# Reshaping a nanobody against ribosome silencing factor

Our target was the ribosome silencing factor of an Acholeplasmataceae bacterium. The site was a stretch of beta sheet bordered by a loop and a helical region, both bearing aromatic side chains.

Target sequence: MELVKKIYQSIEKVNLKAVKGYDLENQSPFYRYVIFGTGQKRQSDALIGYLKEELKGAYQIRGIEGKSSNWLLIDCGDVIVHVFNSEEREFYQFDERFLGVKEIKL

Starting nanobody: QVQLQESGGGLVQAGGSLRLSCAASGRSFSSYSMGWFRQAPGKEREFVAAISGSGRLRYDADSVKGRFAISRDNAKNTVYLQMNSLKPEDTAVYYCAASVLRVFWDDEETYHYWGQGTQVTVSS

Computed backbone of the complex, before any changes:
């Protein structure tokens, strides 16, 4: 919960659109929460910097996939963060993959 | 589109090691997340391990954690599964799978492309 709050604070700083968060509960053994939003490459790259600073000393970023691309994934341990443009989000039907999953109040 | 072919299966004694390979053909191998699944006779196919396109993110099923290691060589369009400390319960057909998705990597429905499988038999 504290990790989710810190990540959302960084997301607000880069002004992503249509931000959604989901609690996977026991649907994944590897992480519990997924947070994603729509943004451009510049916003995605900036988010990496804000997360590194916000999580410094308290949490570890385990890895980053798709840096400087149209679909960024940041593994923050218990929370996975995705940022993509609207075209990629729609093309891969990302929102639809969370039908029936508990949405987090952000 | 990607085509996948597993190799490296065989018969091994308990406590032994094997390394499975999965050769991929087609464009943009580094864009694909890759997974290994296995199916023992009479059982449903189960997740073993997954690796992101860059190779920086890796996830393992609890049943193989500490014993199996997934890796990839994007220059060779190949993903590997190093299997150590093998047990009779690891006996199964092992499948390589690929997806463009970066979520739900332990769910077989995430994966769009599948190899034909390679048999691993672990004797006691």
């Amino acid at each position: 919960m504290e990790l989710v709050k810190k990540i959302y604070q960084s997301i607000e700083k880069v002004n992503l659109k249509a931000v959604k968060g989901y609690d996977l509960e026991n649907q994944s053994p590897f992480y519990r929460y997924v947070i994603f939003g729509t943004g451009q490459k510049r916003q995605s790259d900036a988010l990496i910097g804000y997360l590194k600073e916000e999580l410094k000393g308290a949490y570890q970023i385990r890895g980053i996939e798709g840096k400087s691309s149209n679909w960024l994934l940041i593994d923050c341990g218990d929370v996975i963060v995705h940022v993509f443009n609207s075209e990629e989000r729609e093309f891969y039907q990302f929102d639809e993959r969370f039908l029936g999953v508990k949405e987090i109040k952000l | 589109q990607v085509q996948l072919q597993e190799s490296g299966g065989g018969l091994v004694q308990a406590g032994g090691s094997l390394r499975l390979s999965c050769a991929a053909s087609g464009r943009s191998f580094s864009s694909y997340s890759m997974g290994w699944f296995r199916q023992a006779p009479g059982k449903e196919r189960e997740f073993v391990a997954a690796i992101s396109g860059s190779g920086r993110l890796r996830y393992d099923a609890d049943s193989v954690k500490g014993r199996f290691a997934i890796s990839r060589d994007n220059a060779k369009n190949t993903v590997y599964l190093q299997m150590n400390s093998l047990k009779p319960e690891d006996t199964a057909v092992y499948y390589c799978a690929a997806s463009v998705l970066r979520v739900f990597w332990d769910d077989e429905e995430t994966y769009h492309y599948w190899g034909q499988g390679t048999q691993v038999t672990v004797s006691s």

All structures and outcomes here were computed, not measured. Numbering runs sequentially along each chain, without an antibody scheme.

At the outset, the binder's CDR2 hydrogen-bonded to target Glu65 and Asp75, while CDR3 lay against target Phe30, Trp71, Tyr92, Phe94 and Phe98. Each candidate was made from the best design so far, the template.

## S52R, G53N and F104Y

Mutant S52R, G53N, F104Y: predicted binding was greatly diminished. In the template, binder Ser52 and the Gly53 backbone hydrogen-bonded to target Glu65, and binder Phe104 met target Leu24, Arg97 and Phe98. The candidate could not be placed reliably, and no single substitution could be blamed.

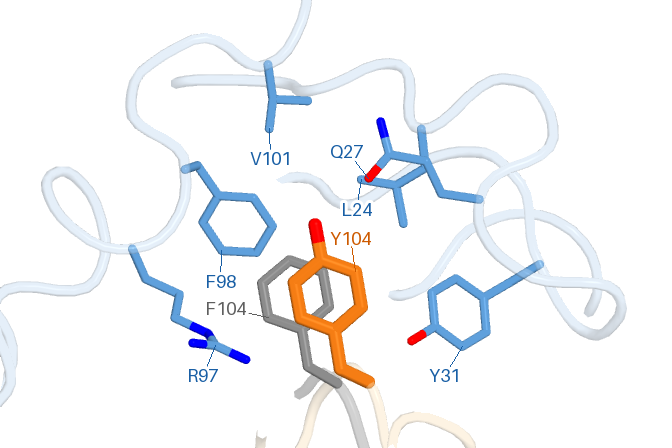
F104Y near target Leu24, Arg97 and Phe98, with the old side chain gray, the new one orange and the target's residues blue. These views use one predicted model apiece and draw its polar contacts as dashes; only those that persist from model to model count as bonds in the text.

## L57I

If L57I were made, binding would probably be severely compromised. Binder Leu57 had rested against target Gly63 and Asp75; with isoleucine, no dependable complex emerged. Branching nearer the backbone perhaps fitted poorly against the sheet.

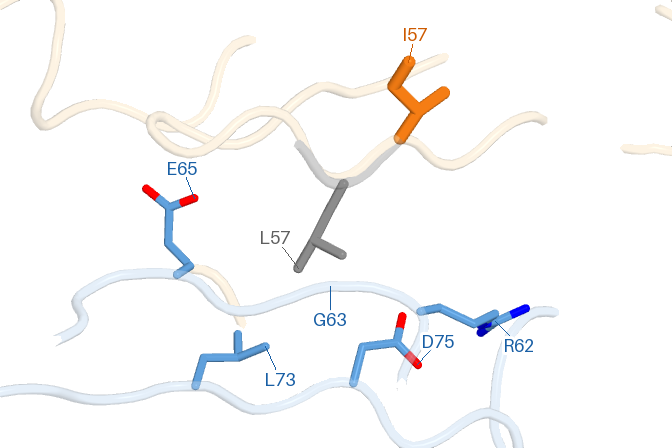
L57I laid onto the template's pose, beside target Gly63 and Asp75.

## Y59H

The Y59H substitution sharply reduced predicted affinity. Binder Tyr59 had both touched target Phe30 and hydrogen-bonded to target Asp75. The shorter histidine may not have spanned the two, though its placement was uncertain.

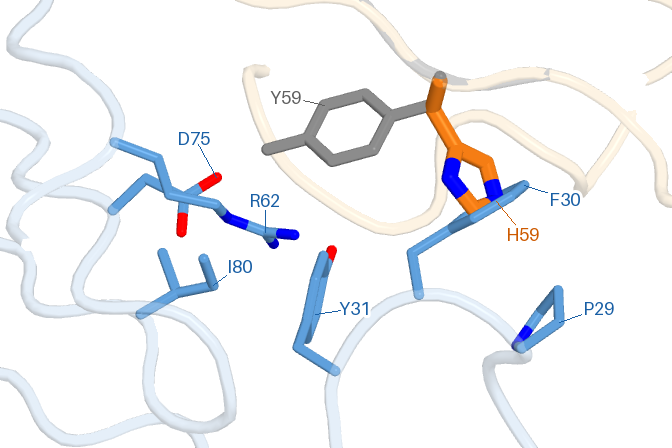
Y59H laid onto the template's pose, near target Phe30 and Asp75.

## L57N

The expectation for L57N was much weaker binding. Asparagine put a polar amide where leucine had offered hydrocarbon to target Gly63 and Asp75. The complex was poorly defined, and similar size was apparently not enough.

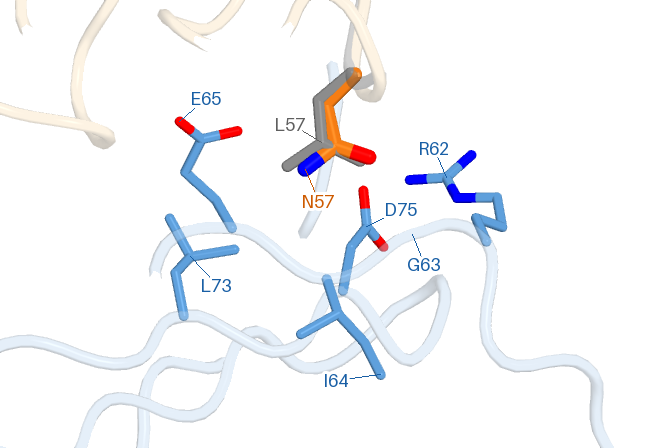
L57N overlaid on the template's pose, by target Gly63, Leu73 and Asp75.

## G53N and L57F

With G53N and L57F, modelled binding was diminished. Both added bulk, at the binder's backbone bond to target Glu65 and its contact with target Gly63. Crowding was plausible, but there was no trustworthy structure to show it.

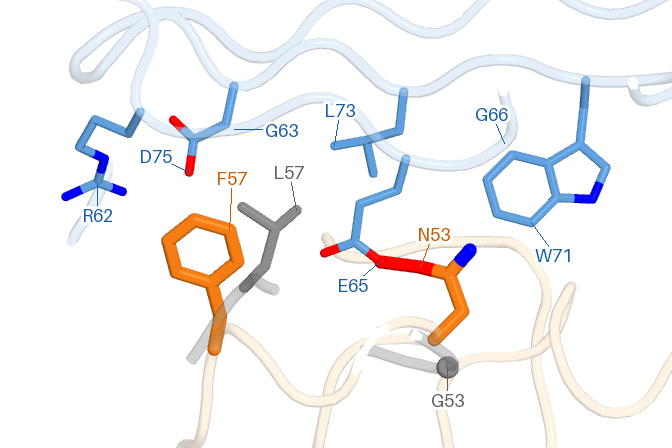
L57F and G53N with target Gly63, Glu65 and Asp75.

## V103Y and D106I

Were V103Y and D106I made, binding would probably suffer badly. Binder Val103 had contacted target Phe94, and binder Asp106 target Phe30. Tyrosine may have been too large, but the candidate's position was unresolved and the two effects inseparable.

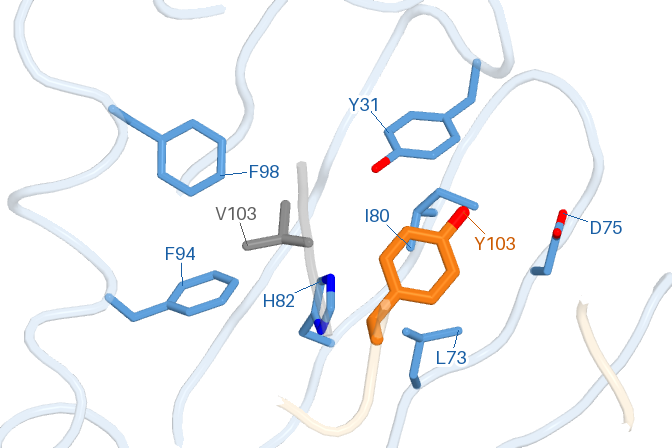
V103Y laid onto the template's pose, among target Tyr31, His82 and Phe94.

## S99T and F104L

Together, S99T and F104L were about neutral for predicted affinity, so the template stayed. Binder position 99 made no lasting contact either way. Leucine kept phenylalanine's partners, target Leu24, Arg97 and Phe98, and its backbone bonded to target Tyr31. Binder Asp107 also gained a salt bridge to target Arg97, without net benefit.

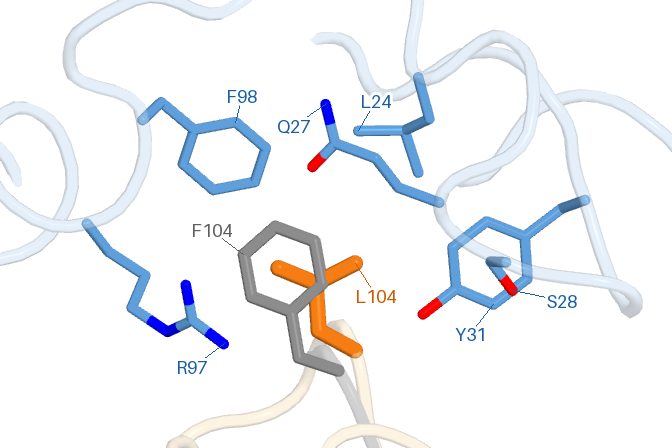
F104L with target Leu24, Tyr31, Arg97 and Phe98.

## R56Y

The prediction was that R56Y weakened binding. Binder Arg56 had only grazed target Ile64, and the candidate found no convincing arrangement, so the contacts did not explain the loss.

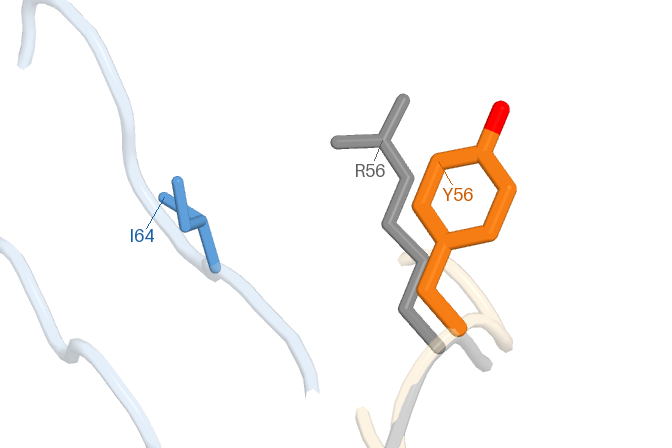
R56Y beside target Ile64.

## D106W

Mutant D106W: predicted binding was greatly enhanced. Binder Asp106 had touched only target Phe30. Tryptophan spread across target Leu24 and the loop from Gln27 to Tyr31, hydrogen-bonding to the Gln27 backbone. Its broad ring probably buried surface that a small, charged side chain could not cover. This candidate became the template.

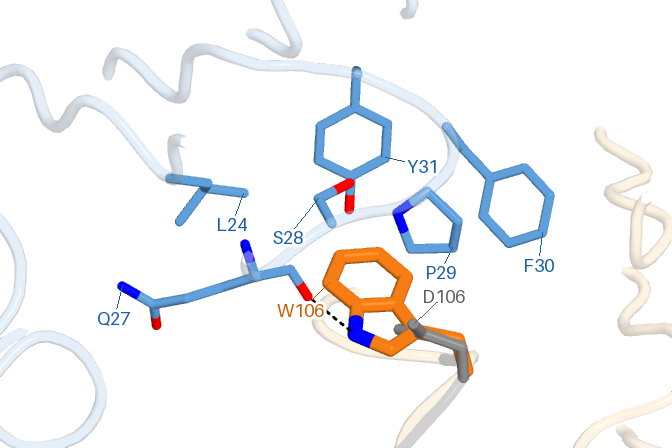
D106W against target Leu24 and Gln27 through Tyr31.

## R102K

If R102K were made, binding would probably be little affected. Like arginine, lysine lay against target Glu65 and Trp71 and bonded to the Trp71 backbone, suggesting that either long, positive side chain served. It was not adopted here.

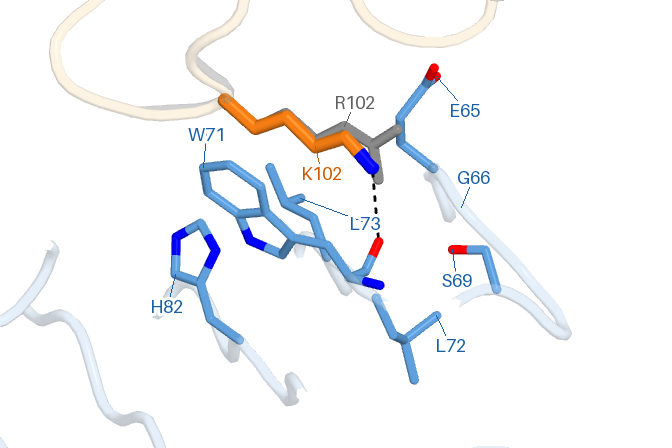
R102K beside target Glu65 and Trp71.

## G53Q

The G53Q substitution was roughly neutral for computed affinity, and the template stood. Glycine's backbone bond to target Glu65 gave way to a glancing contact, so that bond appeared dispensable.

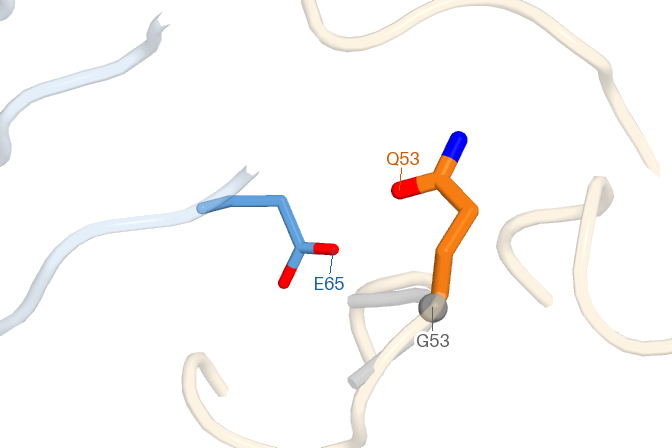
G53Q next to target Glu65.

## S52T, G53Q and V103D

The forecast for S52T, G53Q and V103D was stronger binding, and all three were carried forward. Binder Thr52 kept the hydrogen bond to target Glu65, which binder Gln53 merely brushed. Binder Asp103 retained valine's contact with target Phe94 and added hydrogen bonds to target Tyr31 and His82. Satisfying those polar ring groups seemed the likeliest benefit, although V103D was never tested alone.

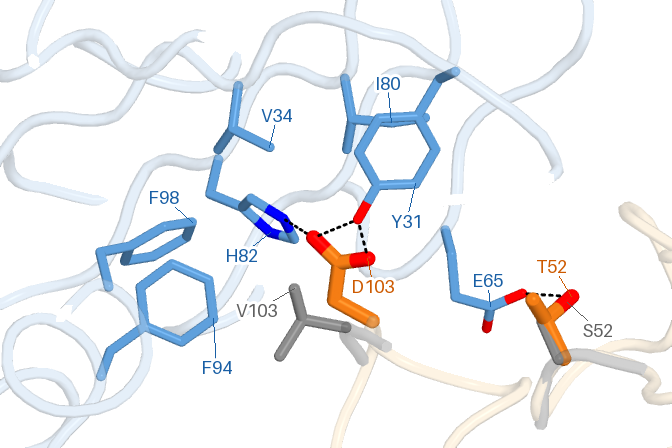
V103D and S52T with target Tyr31, Glu65, His82 and Phe94.

## L57M

With L57M, modelled binding was greatly diminished. Leucine had lain against target Arg62, Gly63 and Asp75, whereas methionine held no stable contact. Binder Tyr59 lost target Phe30 and Asp75, and new salt bridges from binder Arg56 to target Glu65 and Asp75 did not compensate. Leucine's shape may have helped seat the whole of CDR2.

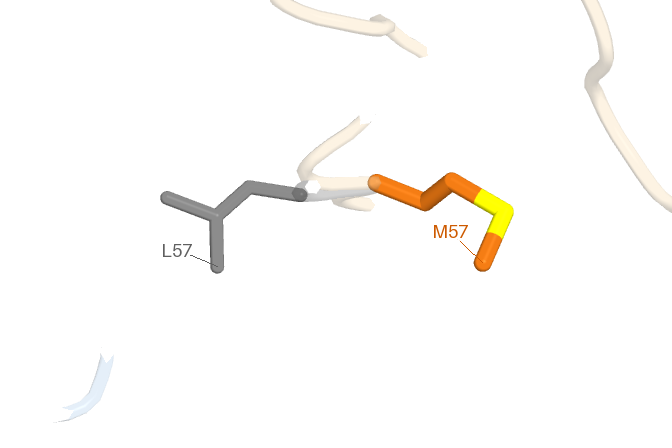
L57M, with the old binder laid onto the new pose and no target residue near enough to draw.

## Q53G and W106D

If the reversions Q53G and W106D were made, binding would probably be heavily compromised. Binder Gly53 regained its backbone bond to target Glu65, but binder Asp106 kept only target Pro29 and Phe30, losing Gln27, Ser28 and Tyr31. Given the earlier single substitutions, removing tryptophan was the likely cause.

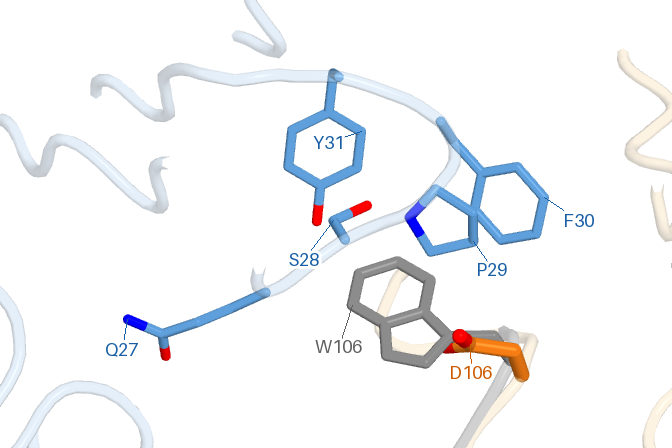
W106D along the target loop from Gln27 to Tyr31.

## F104L

The F104L substitution reduced predicted affinity. Leucine gained a backbone bond to target Tyr31 but lost target Phe94 and Phe98. Binder Asp103 meanwhile traded its hydrogen bonds with target Tyr31 and His82 for a salt bridge to target Arg97. Leucine had been tolerated alongside S99T, perhaps because that earlier template had no Asp103 bonds to disturb.

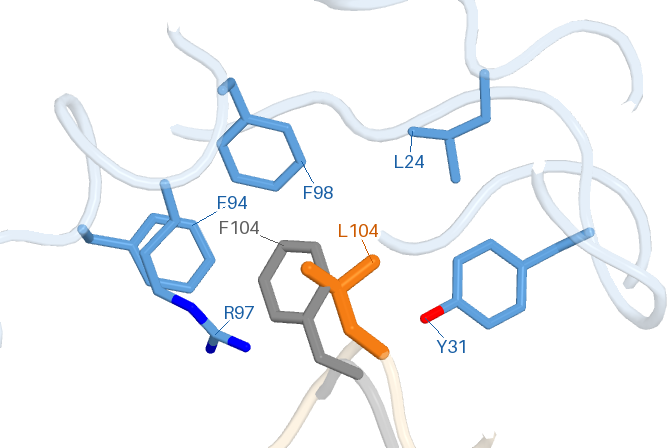
F104L among target Tyr31, Phe94, Arg97 and Phe98.

## T52H, L57K and D107Y

The expectation was that T52H, L57K and D107Y greatly weakened binding. They replaced, respectively, a hydrogen-bond partner of target Glu65, the leucine over target Gly63 and a faint contact with target Arg97. No reliable complex resulted. Earlier candidates made L57K a suspect, without clearing the others.

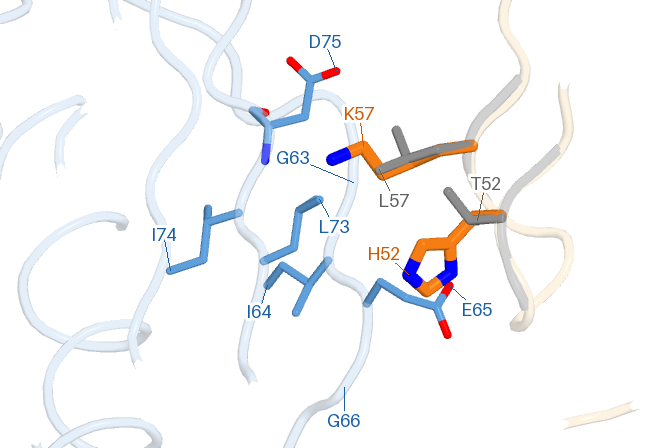
L57K and T52H laid onto the template's pose, near target Gly63, Glu65 and Asp75.

## R58N, R102H and D103S

Mutant R58N, R102H, D103S: computed binding fell steeply. Binder position 58 still only skimmed target Arg62. Histidine stayed against target Trp71 without arginine's bond to its backbone, and serine kept a bond to target Tyr31 but lost His82. The shorter reach of either could have mattered.

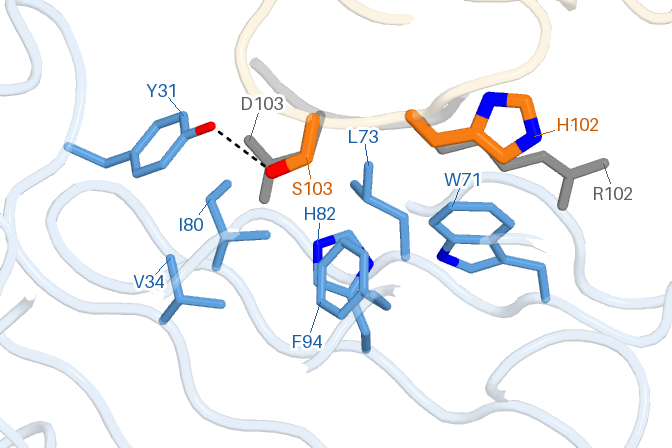
D103S and R102H with target Tyr31, Trp71 and His82.

## T52L and R102K

If T52L and R102K were made, binding would probably be improved, and both were kept. Binder Leu52 touched target Glu65 without threonine's hydrogen bond. Binder Lys102 gave up the bond to the target's Trp71 backbone but lay along Glu65, Trp71 and Leu73. Binder Trp105 shifted from target Leu73 to Phe30 and Tyr31. Better packing may have outweighed the lost bonds. R102K alone had been neutral on an earlier template, so the gain could have come from leucine or from the pairing.

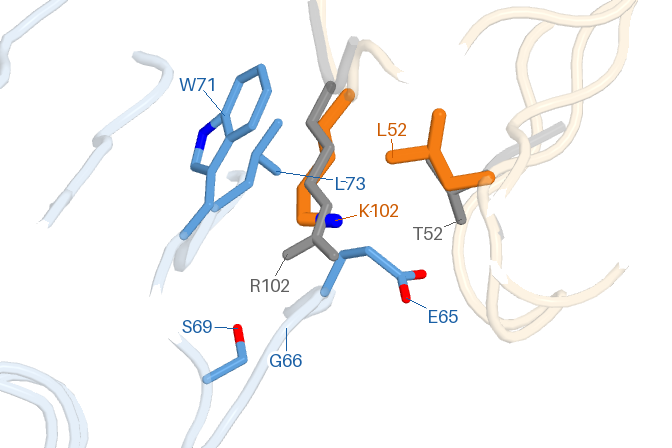
R102K and T52L with target Glu65, Trp71 and Leu73.

## What the predictions favored

That candidate was the best overall, carrying T52L and R102K on top of G53Q, V103D and D106W. It had a confidently modelled interface and was predicted to bind far better than the start.

Final sequence: QVQLQESGGGLVQAGGSLRLSCAASGRSFSSYSMGWFRQAPGKEREFVAAILQSGRLRYDADSVKGRFAISRDNAKNTVYLQMNSLKPEDTAVYYCAASVLKDFWWDEETYHYWGQGTQVTVSS

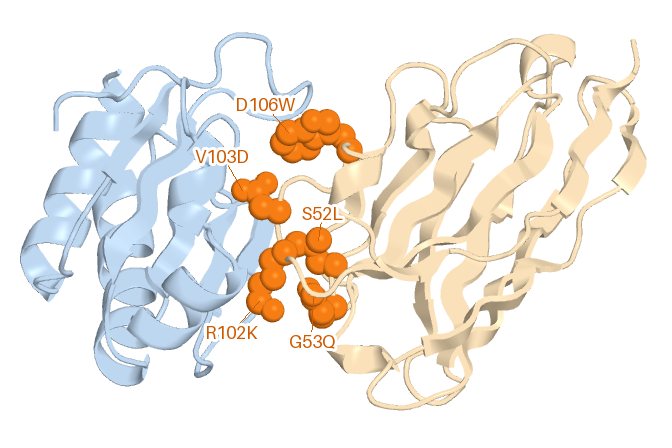
The whole final complex, target pale blue and binder pale orange, with side chains that differ from the start as orange spheres.

So what did this target want? In the binder's CDR3, the predictions most clearly favored tryptophan at 106, covering the target loop around Phe30. They also favored phenylalanine at 104 against target Phe94 and Phe98 and, on evidence from combined substitutions, aspartate at 103 to accept hydrogen bonds from target Tyr31 and His82. A long, positive side chain at binder 102 suited the surface by target Glu65 and Trp71.

In CDR2, they favored keeping Leu57 against the sheet and Tyr59 between target Phe30 and Asp75, while binder positions 52 and 53 could give up their hydrogen bonds. The changes to avoid were replacing binder Leu57, even conservatively, shortening binder Tyr59 or Trp106, and exchanging well-fitted contacts for new salt bridges.